# Mutating a nanobody against a bacterial DUF4160 domain-containing protein

Target, the DUF4160 domain-containing protein: MPTLSMFFGIIVQMNYRNEHNPPHIHATYQGHRASYDFDGNVTAGEPLPRKQHRILVAWIELHREELEANWTLAMNNEPIYPIAPLAL

Starting nanobody (both chains are numbered sequentially): EVQLVESGGGLVQAGGSLRLSCAASGSISRVLEMGWYRQAPGKQRVVVASIFSVGVTFYSNSVKGRFTISRDNAKNTVYLQMNSLKPEDTAVYYCWLDRLDDDDYWGQGTQVTVSS

A model of the two together, with the target as the first chain:
């Protein structure tokens, strides 16, 4: 359950060795949980509350290349690295 | 306690261009997102485009490729460049601002009318 980033109460995590699922992250905010793809679409669960959803979608777009690189590492069971939090 | 002042609306022929401006003043720290909504007569107010303080932009499908949102951080101003305008773009355009810790703020609106 490695954590990639934390910002504004949002926790972003990525699983290892999930070779059959499309690229995605897990996001948690105050008990809300959802999975997002790297286009910012919810792929499991319900979207985070509106403001946190918008924050997360912006962060995903900003860090798309780093998310894709981490996904490749995770699928090869190699250590993934943290990504800079969103700063205003 | 944020004030938003829109300008740049008006009447233009189809195929023409307009540039909207929105200047923000007041308590403008911790701005997350600014953008534009529009409301056509008899319809709901809908998003047109937005820009995050970190530079990420979003567009509705109806305006992608024709409209461009940008921001001048030094002036706390966002712009909407509207090209290839269509009669369907006729609406009141509202500047909008979201801060991390507050409710949303709205401008008074500027009329855009695109004649056929």
């Amino acid at each position: 359950m490695p954590t990639l980033s934390m910002f504004f109460g949002i926790i972003v995590q990525m699983n290892y060795r999930n070779e059959h699922n499309p690229p995605h992250i897990h996001a948690t905010y105050q008990g809300h949980r959802a999975s997002y793809d790297f286009d910012g679409n919810v792929t499991a669960g319900e979207p985070l509350p509106r403001k946190q959803h918008r924050i997360l979608v912006a962060w995903i777009e900003l860090h798309r290349e780093e998310l894709e690189a981490n996904w490749t590492l995770a699928m090869n069971n190699e250590p993934i690295y943290p990504i800079a939090p969103l700063a205003l | 306690e944020v004030q938003l002042v829109e300008s740049g609306g008006g009447l233009v022929q189809a195929g023409g261009s307009l540039r909207l401006s929105c200047a923000a003043s007041g308590s403008i720290s911790r701005v997350l997102e600014m953008g534009w909504y529009r409301q056509a007569p008899g319809k709901q107010r809908v998003v047109v485009a937005s820009i995050f303080s970190v530079g990420v932009t979003f567009y509705s499908n109806s305006v992608k490729g024709r409209f461009t949102i940008s921001r001048d951080n030094a002036k706390n101003t966002v712009y909407l460049q509207m090209n290839s305008l269509k009669p369907e773009d006729t609406a009141v355009y509202y500047c909008w601002l979201d801060r991390l810790d507050d409710d949303d703020y709205w401008g008074q609106g500027t009329q855009v009318t695109v004649s056929s």

Every structure and binding outcome here comes from a prediction model, and none was measured in the lab.

## Trial 1

The starting nanobody, the first parent, received I28L and F58I. I28 in CDR1 had no lasting target contact, while F58 in CDR2 rested on the target's helical V57 and A58. Predicted binding was reduced. L28 stayed uninvolved and I58 only grazed V57, though the binder's V56 picked up A58. Isoleucine may have covered this patch less well than a broad ring.

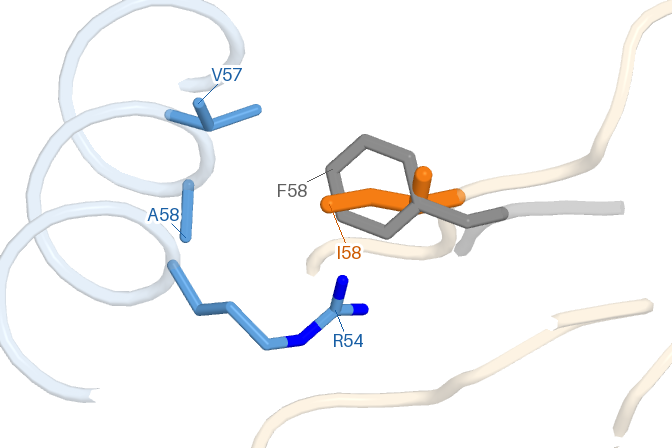
F58I near target R54, V57 and A58, with the old side chain gray, the new one orange and target residues blue. Here and below, any dashes link polar atoms that lie close in one sampled model; a bond that most other predictions lack is treated as absent in the text.

## Trial 2

F58G removed that ring, alongside D98N and D102G in CDR3. D98 had formed salt bridges with target R50 and K51, and D102 had a backbone hydrogen bond with K51. The variant ranked far worse and could not be placed reliably. Losing nonpolar surface and negative charge together was probably too costly.

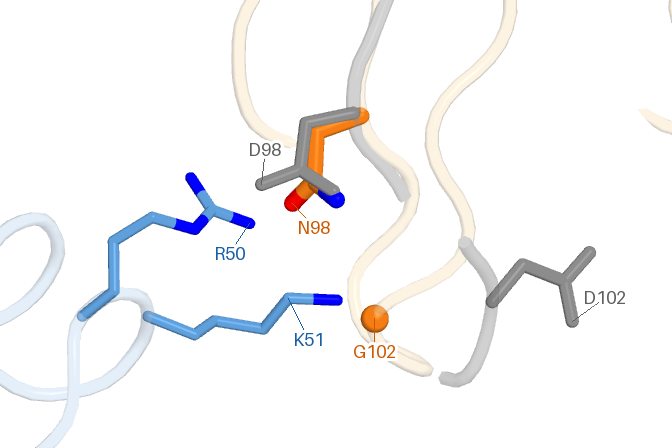
D98N and D102G, overlaid on the parent's pose, near target R50 and K51.

## Trial 3

F52D replaced a CDR2 ring lying against target R54 and A58, and D98E lengthened the acid paired with R50 and K51. Predicted binding fell sharply, leaving the pose uncertain. Burying an aspartate may have been expensive, though even the longer glutamate could have upset the salt bridges.

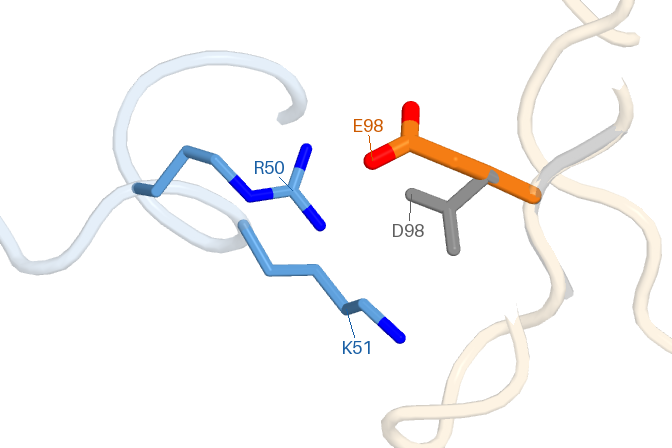
D98E, overlaid on the parent's pose, near target R50 and K51.

## Trial 4

L32F enlarged a CDR1 residue touching target I55 and L88, while F52A shrank the one against R54 and A58. This design ranked worse. F32 additionally reached R54 and A58, A52 only brushed R54, and the binder's E33 and S50 gained polar contacts with target R50. However, CDR2 lost its hold on target V57, L62 and L86, which may have outweighed the gains.

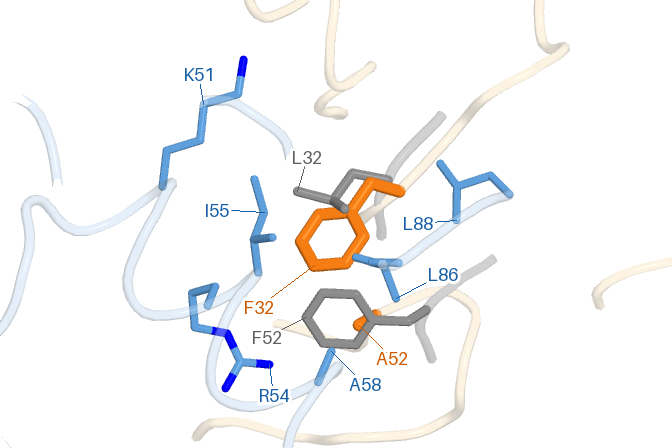
L32F and F52A near target K51, R54, I55, A58 and L88.

## Trial 5

Next came S50K, L100F and D104Y. The binder's S50 had skimmed target R54, and D104 had paired with target R50. L100 in CDR3 had nestled against the target's loop residues F8 and L88, with a backbone hydrogen bond to K51. A much weaker binder was predicted, with no dependable pose. Adding positive charge and removing an acid plausibly suited this basic surface poorly, and F100 may have been too bulky.

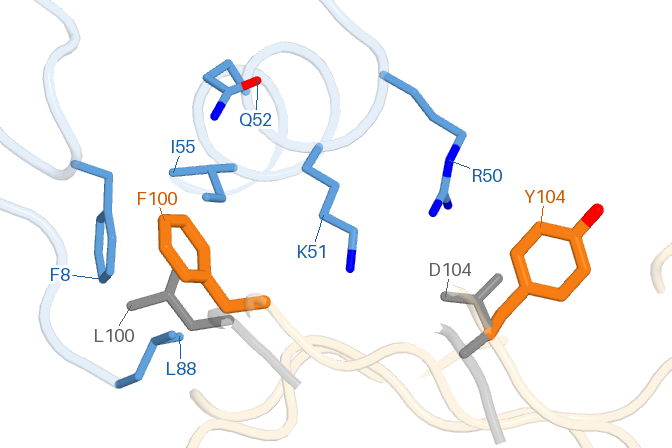
L100F and D104Y near target F8, R50, K51 and L88.

## Trial 6

L32D, D98G and D101A changed the leucine against target I55 and L88, the acid bridging R50 and K51, and an acid at the fringe of K51. Predicted binding was reduced. None of the replacements held a contact, and the pose shifted: the binder's R30, V31 and D104 found target A87, F8 and K51, respectively, while L100 left K51 and L88. The original residues had probably helped anchor the loops.

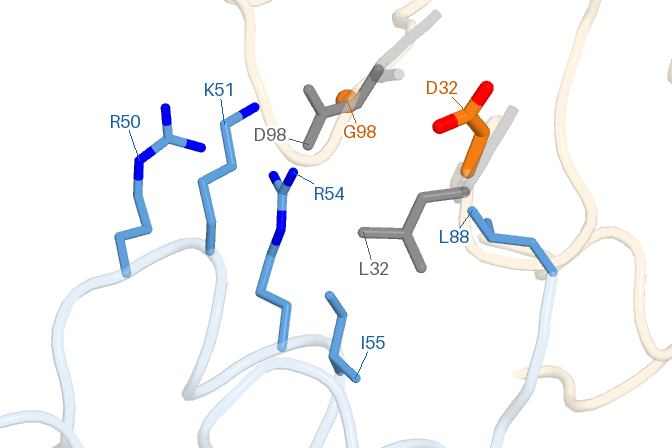
L32D and D98G near target R50, K51, I55 and L88.

## Trial 7

L32I and F58I put isoleucines at the sites touching target I55 and L88, and V57 and A58, respectively. The pair ranked worse. I32 kept the leucine's partners, but I58 again made only glancing contact with V57. That echo of trial 1 cast suspicion on the missing ring.

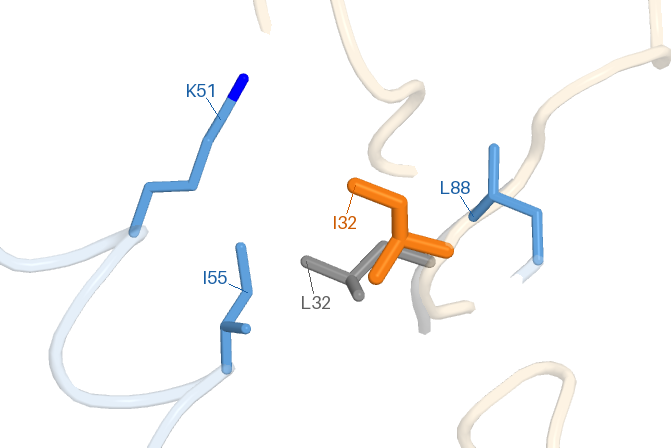
L32I near target K51, I55 and L88.

## Trial 8

L32V shortened the side chain against target I55 and L88, and L100Y enlarged the one against F8 and L88. Predicted binding dropped steeply, and the docking became unreliable. As in trial 5, a ring at position 100 may have crowded the site, though valine's shorter reach could also have mattered.

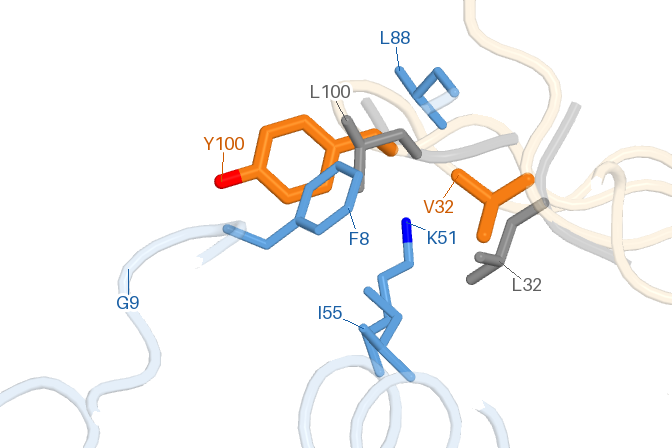
L100Y and L32V near target F8, K51, I55 and L88.

## Trial 9

R99K and D104P both altered CDR3, where R99 had a backbone hydrogen bond with target K51 and D104 had a salt bridge with target R50. Predicted binding improved, and this variant became the parent. K99 kept the hydrogen bond, while P104 hardly met R50. The contacts did not explain the gain. Proline restricts the backbone and might have steadied the loop, but neither mutation was tested alone.

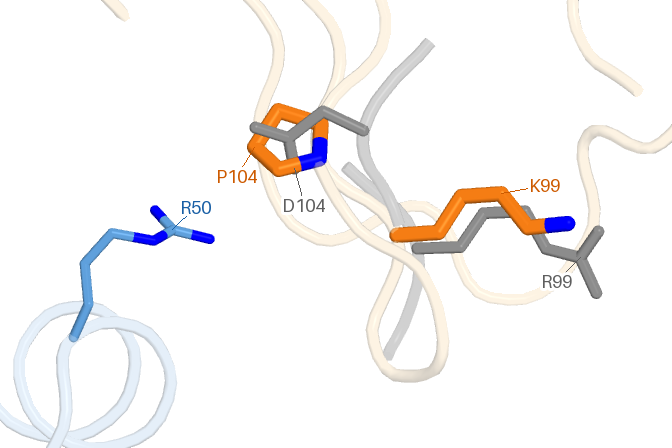
R99K and D104P near target R50.

## Trial 10

The new parent received V54L and F58I in CDR2, where V54 touched target L86 and F58 now lay against V57. The result ranked far worse. L54 met target A87 instead, and I58 contacted both V57 and A58, so simple contact loss was no explanation. The longer leucine may have fitted poorly, and every variant with F58I had now fallen behind.

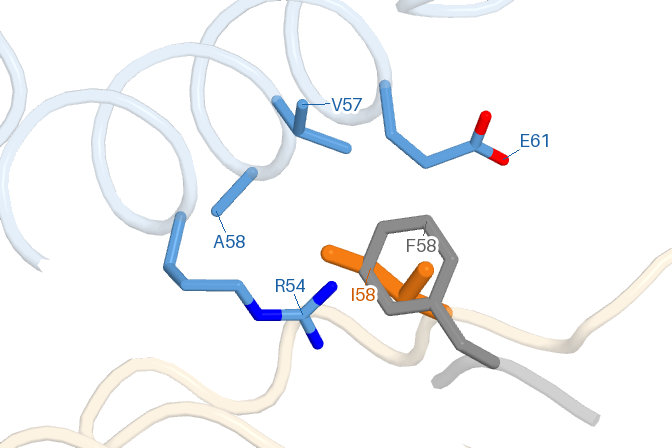
F58I near target R54, V57, A58 and E61.

## Trial 11

I28L, L32I and S53T were combined. Of the original residues, only L32 consistently touched the target, at I55. Predicted binding was essentially unchanged, so the parent stayed. I32 reached target K51, I55 and L88, while L28 and T53 remained uninvolved. These conservative swaps seemed to be tolerated here.

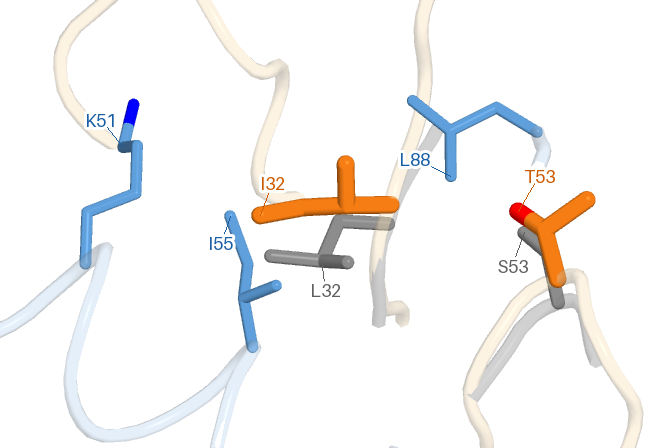
L32I and S53T near target K51, I55 and L88.

## Trial 12

I28L and L32I were tried without S53T, again changing a noncontacting residue and the leucine against target I55. This variant ranked about level with the parent, which was kept. I32 made the same contacts as in trial 11, suggesting that S53T had mattered little and that touching more residues need not help.

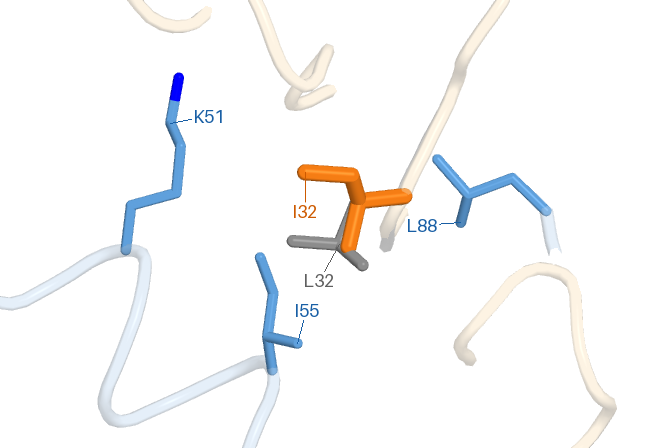
L32I near target K51, I55 and L88.

## Trial 13

I28L and M34R changed CDR1 residues without regular target contacts, while F52L replaced the ring against target R54 and A58. The design was expected to be a stronger binder and became the parent.

L28 and R34 stayed off the target. L52 kept the ring's partners and added V57. The binder's L32 and E33 settled against R54, and E33 gained a salt bridge with target R50, although the binder's V54 left L86 and its V56 left L62. Leucine may have allowed a closer seat on the helix while remaining nonpolar, but an indirect effect of the other mutations could not be excluded.

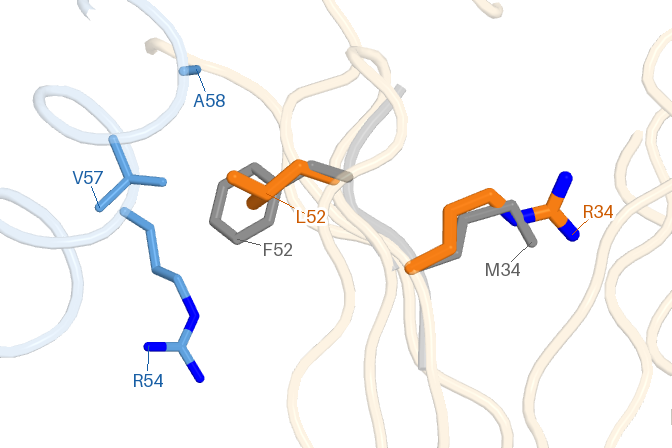
F52L and M34R, with the old binder overlaid on the new pose, near target R54, V57 and A58.

## Trial 14

L32I and S53T were applied to this parent, in which L32 touched target K51, R54, I55 and L88, and S53 grazed L88. Predicted binding was greatly reduced. I32 lost R54, and the binder's L52, V54 and L100 lost target V57, E61 and I55, respectively, despite added polar contacts from CDR3. Both mutations had been tolerated in trial 11, so the rearranged interface was perhaps less accommodating of their branching near the backbone.

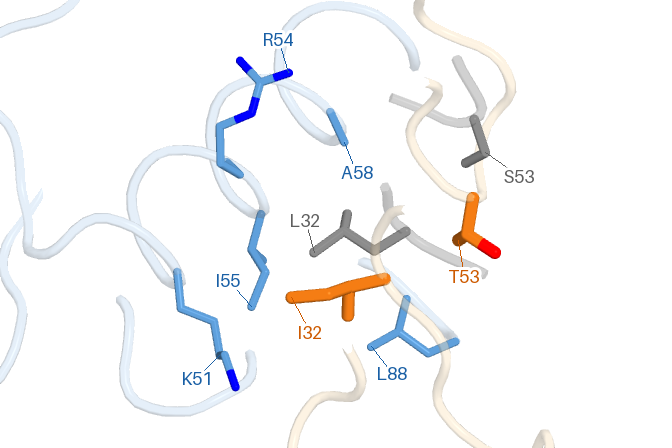
L32I and S53T near target K51, R54, I55 and L88.

## Trial 15

L32I returned with S50A and L100A. Besides the leucine touching target K51, R54, I55 and L88, these changed a serine skimming target R50 and R54, and a leucine surrounded by F8, I55, L86 and L88. The variant ranked far worse, with no trustworthy pose. Alanine probably left that nonpolar site underfilled, although L32I was also suspect on this parent.

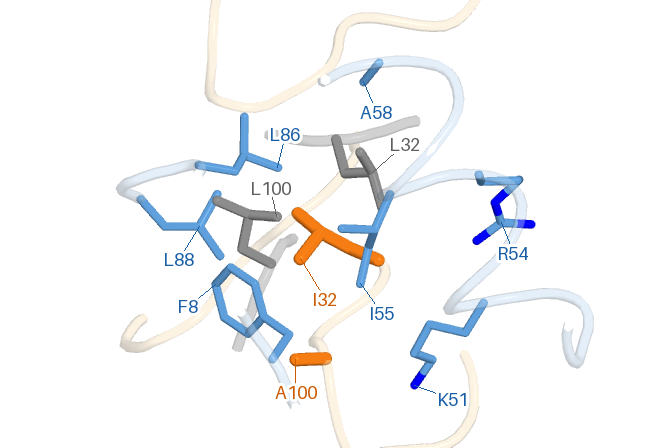
L32I and L100A near target F8, I55, L86 and L88.

## Trial 16

V31W enlarged a CDR1 residue at the edge of target L88, and L52V shortened the one spanning R54, V57 and A58. A much weaker binder was expected. W31 still only grazed L88, and V52 retained just A58. The binder's L32 and E33 no longer rested against R54, and E33 lost its bridge to target R50. Some older contacts returned, but valine was likely too short to replace leucine.

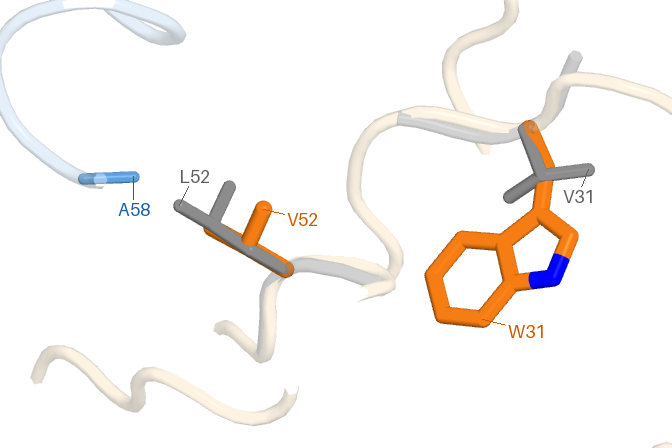
L52V and V31W, with the old binder overlaid on the new pose, near target A58.

## Trial 17

S53N, D98I and K99R changed the serine brushing target L88, the acid paired with K51, and the lysine with a backbone hydrogen bond to K51. Predicted binding was sharply reduced, and the placement was uncertain. Arginine had supported that hydrogen bond earlier, making the lost acid a likelier cause.

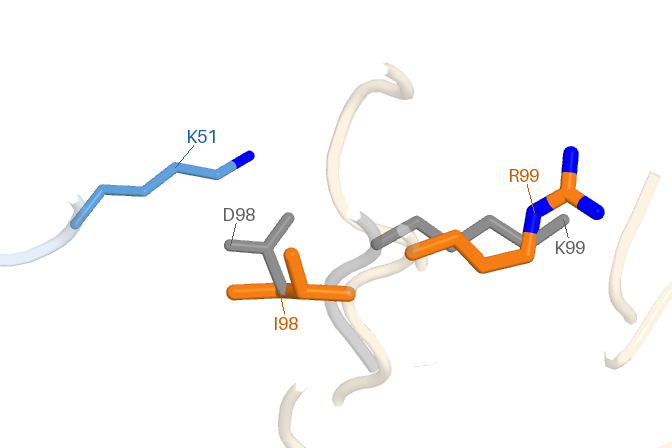
D98I and K99R, overlaid on the parent's pose, near target K51.

## Trial 18

L32Q made the contact with target K51, R54, I55 and L88 polar, while S53F put a ring at the margin of L88. This combination ranked far worse and gave no convincing pose. Glutamine may have matched the nonpolar patch poorly, or phenylalanine may have lacked room.

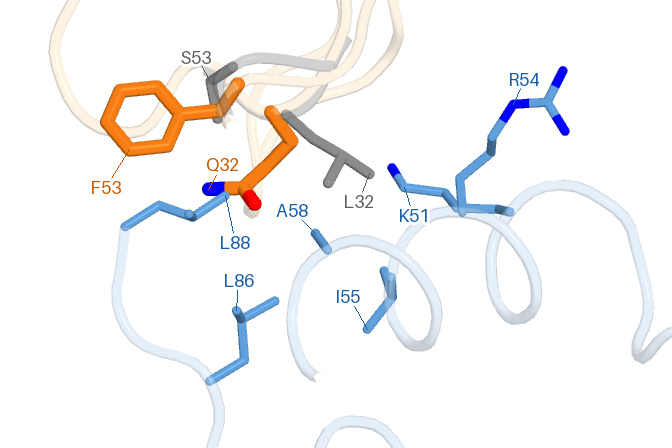
L32Q and S53F, overlaid on the parent's pose, near target K51, R54, I55 and L88.

## Trial 19

L32D and L52D turned the leucines around target R54 into acids, and E33Q neutralized the glutamate bridging target R50 and R54. Predicted binding fell heavily, and the model could not settle on a pose. The new acids probably could not replace either the leucines' packing or the glutamate's well-placed charge.

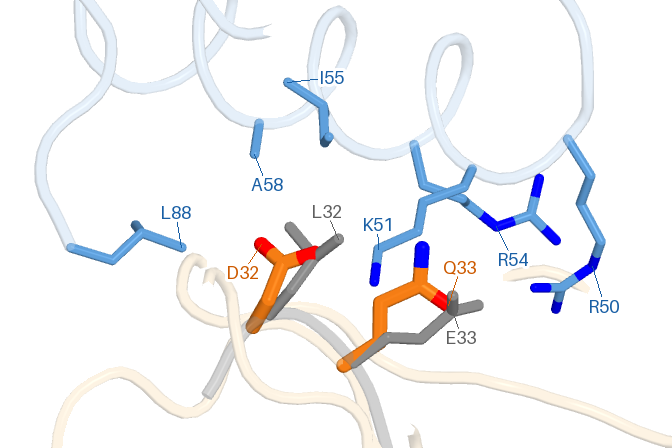
L32D and E33Q, overlaid on the parent's pose, near target R50, R54, I55 and L88.

## What the target wants

The best design came from trial 13 and carried I28L, M34R, F52L, R99K and D104P. It ranked far better than the start, with a confidently predicted interface.

Final nanobody: EVQLVESGGGLVQAGGSLRLSCAASGSLSRVLERGWYRQAPGKQRVVVASILSVGVTFYSNSVKGRFTISRDNAKNTVYLQMNSLKPEDTAVYYCWLDKLDDDPYWGQGTQVTVSS

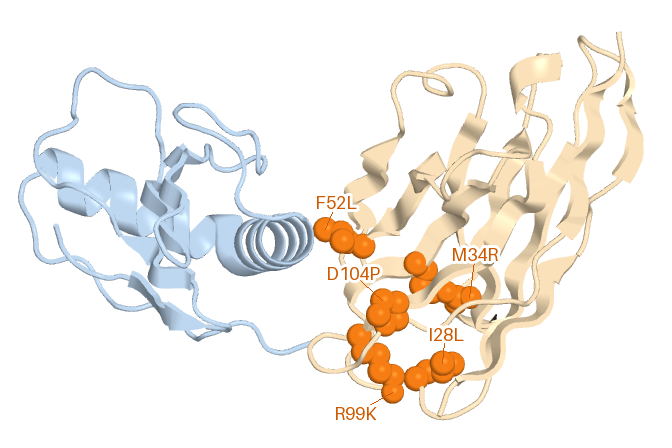
The final complex, with the target pale blue, the binder pale orange and side chains that differ from the start as orange spheres.

The predictions favor nonpolar side chains of the right size along the target's helix and neighboring loops. The binder's L32 covered K51, R54, I55 and L88, its L100 sat among F8, I55, L86 and L88, and its L52 spanned R54, V57 and A58. The binder's V54, V56 and F58 extended that coverage along the helix as far as E61 and L62.

They also favor precisely placed acids: binder E33 against target R50 and R54, and binder D98 against K51, supported by backbone hydrogen bonds involving K99 and D102. The salt bridge from D104 was dispensable.

Most mutations were tested in combination, so individual blame is uncertain. Still, the predictions argue against polar residues at binder position 32, small or acidic ones at 52, rings or alanine at 100, and replacing F58 or D98. Even conservative swaps deserve rechecking whenever the parent changes.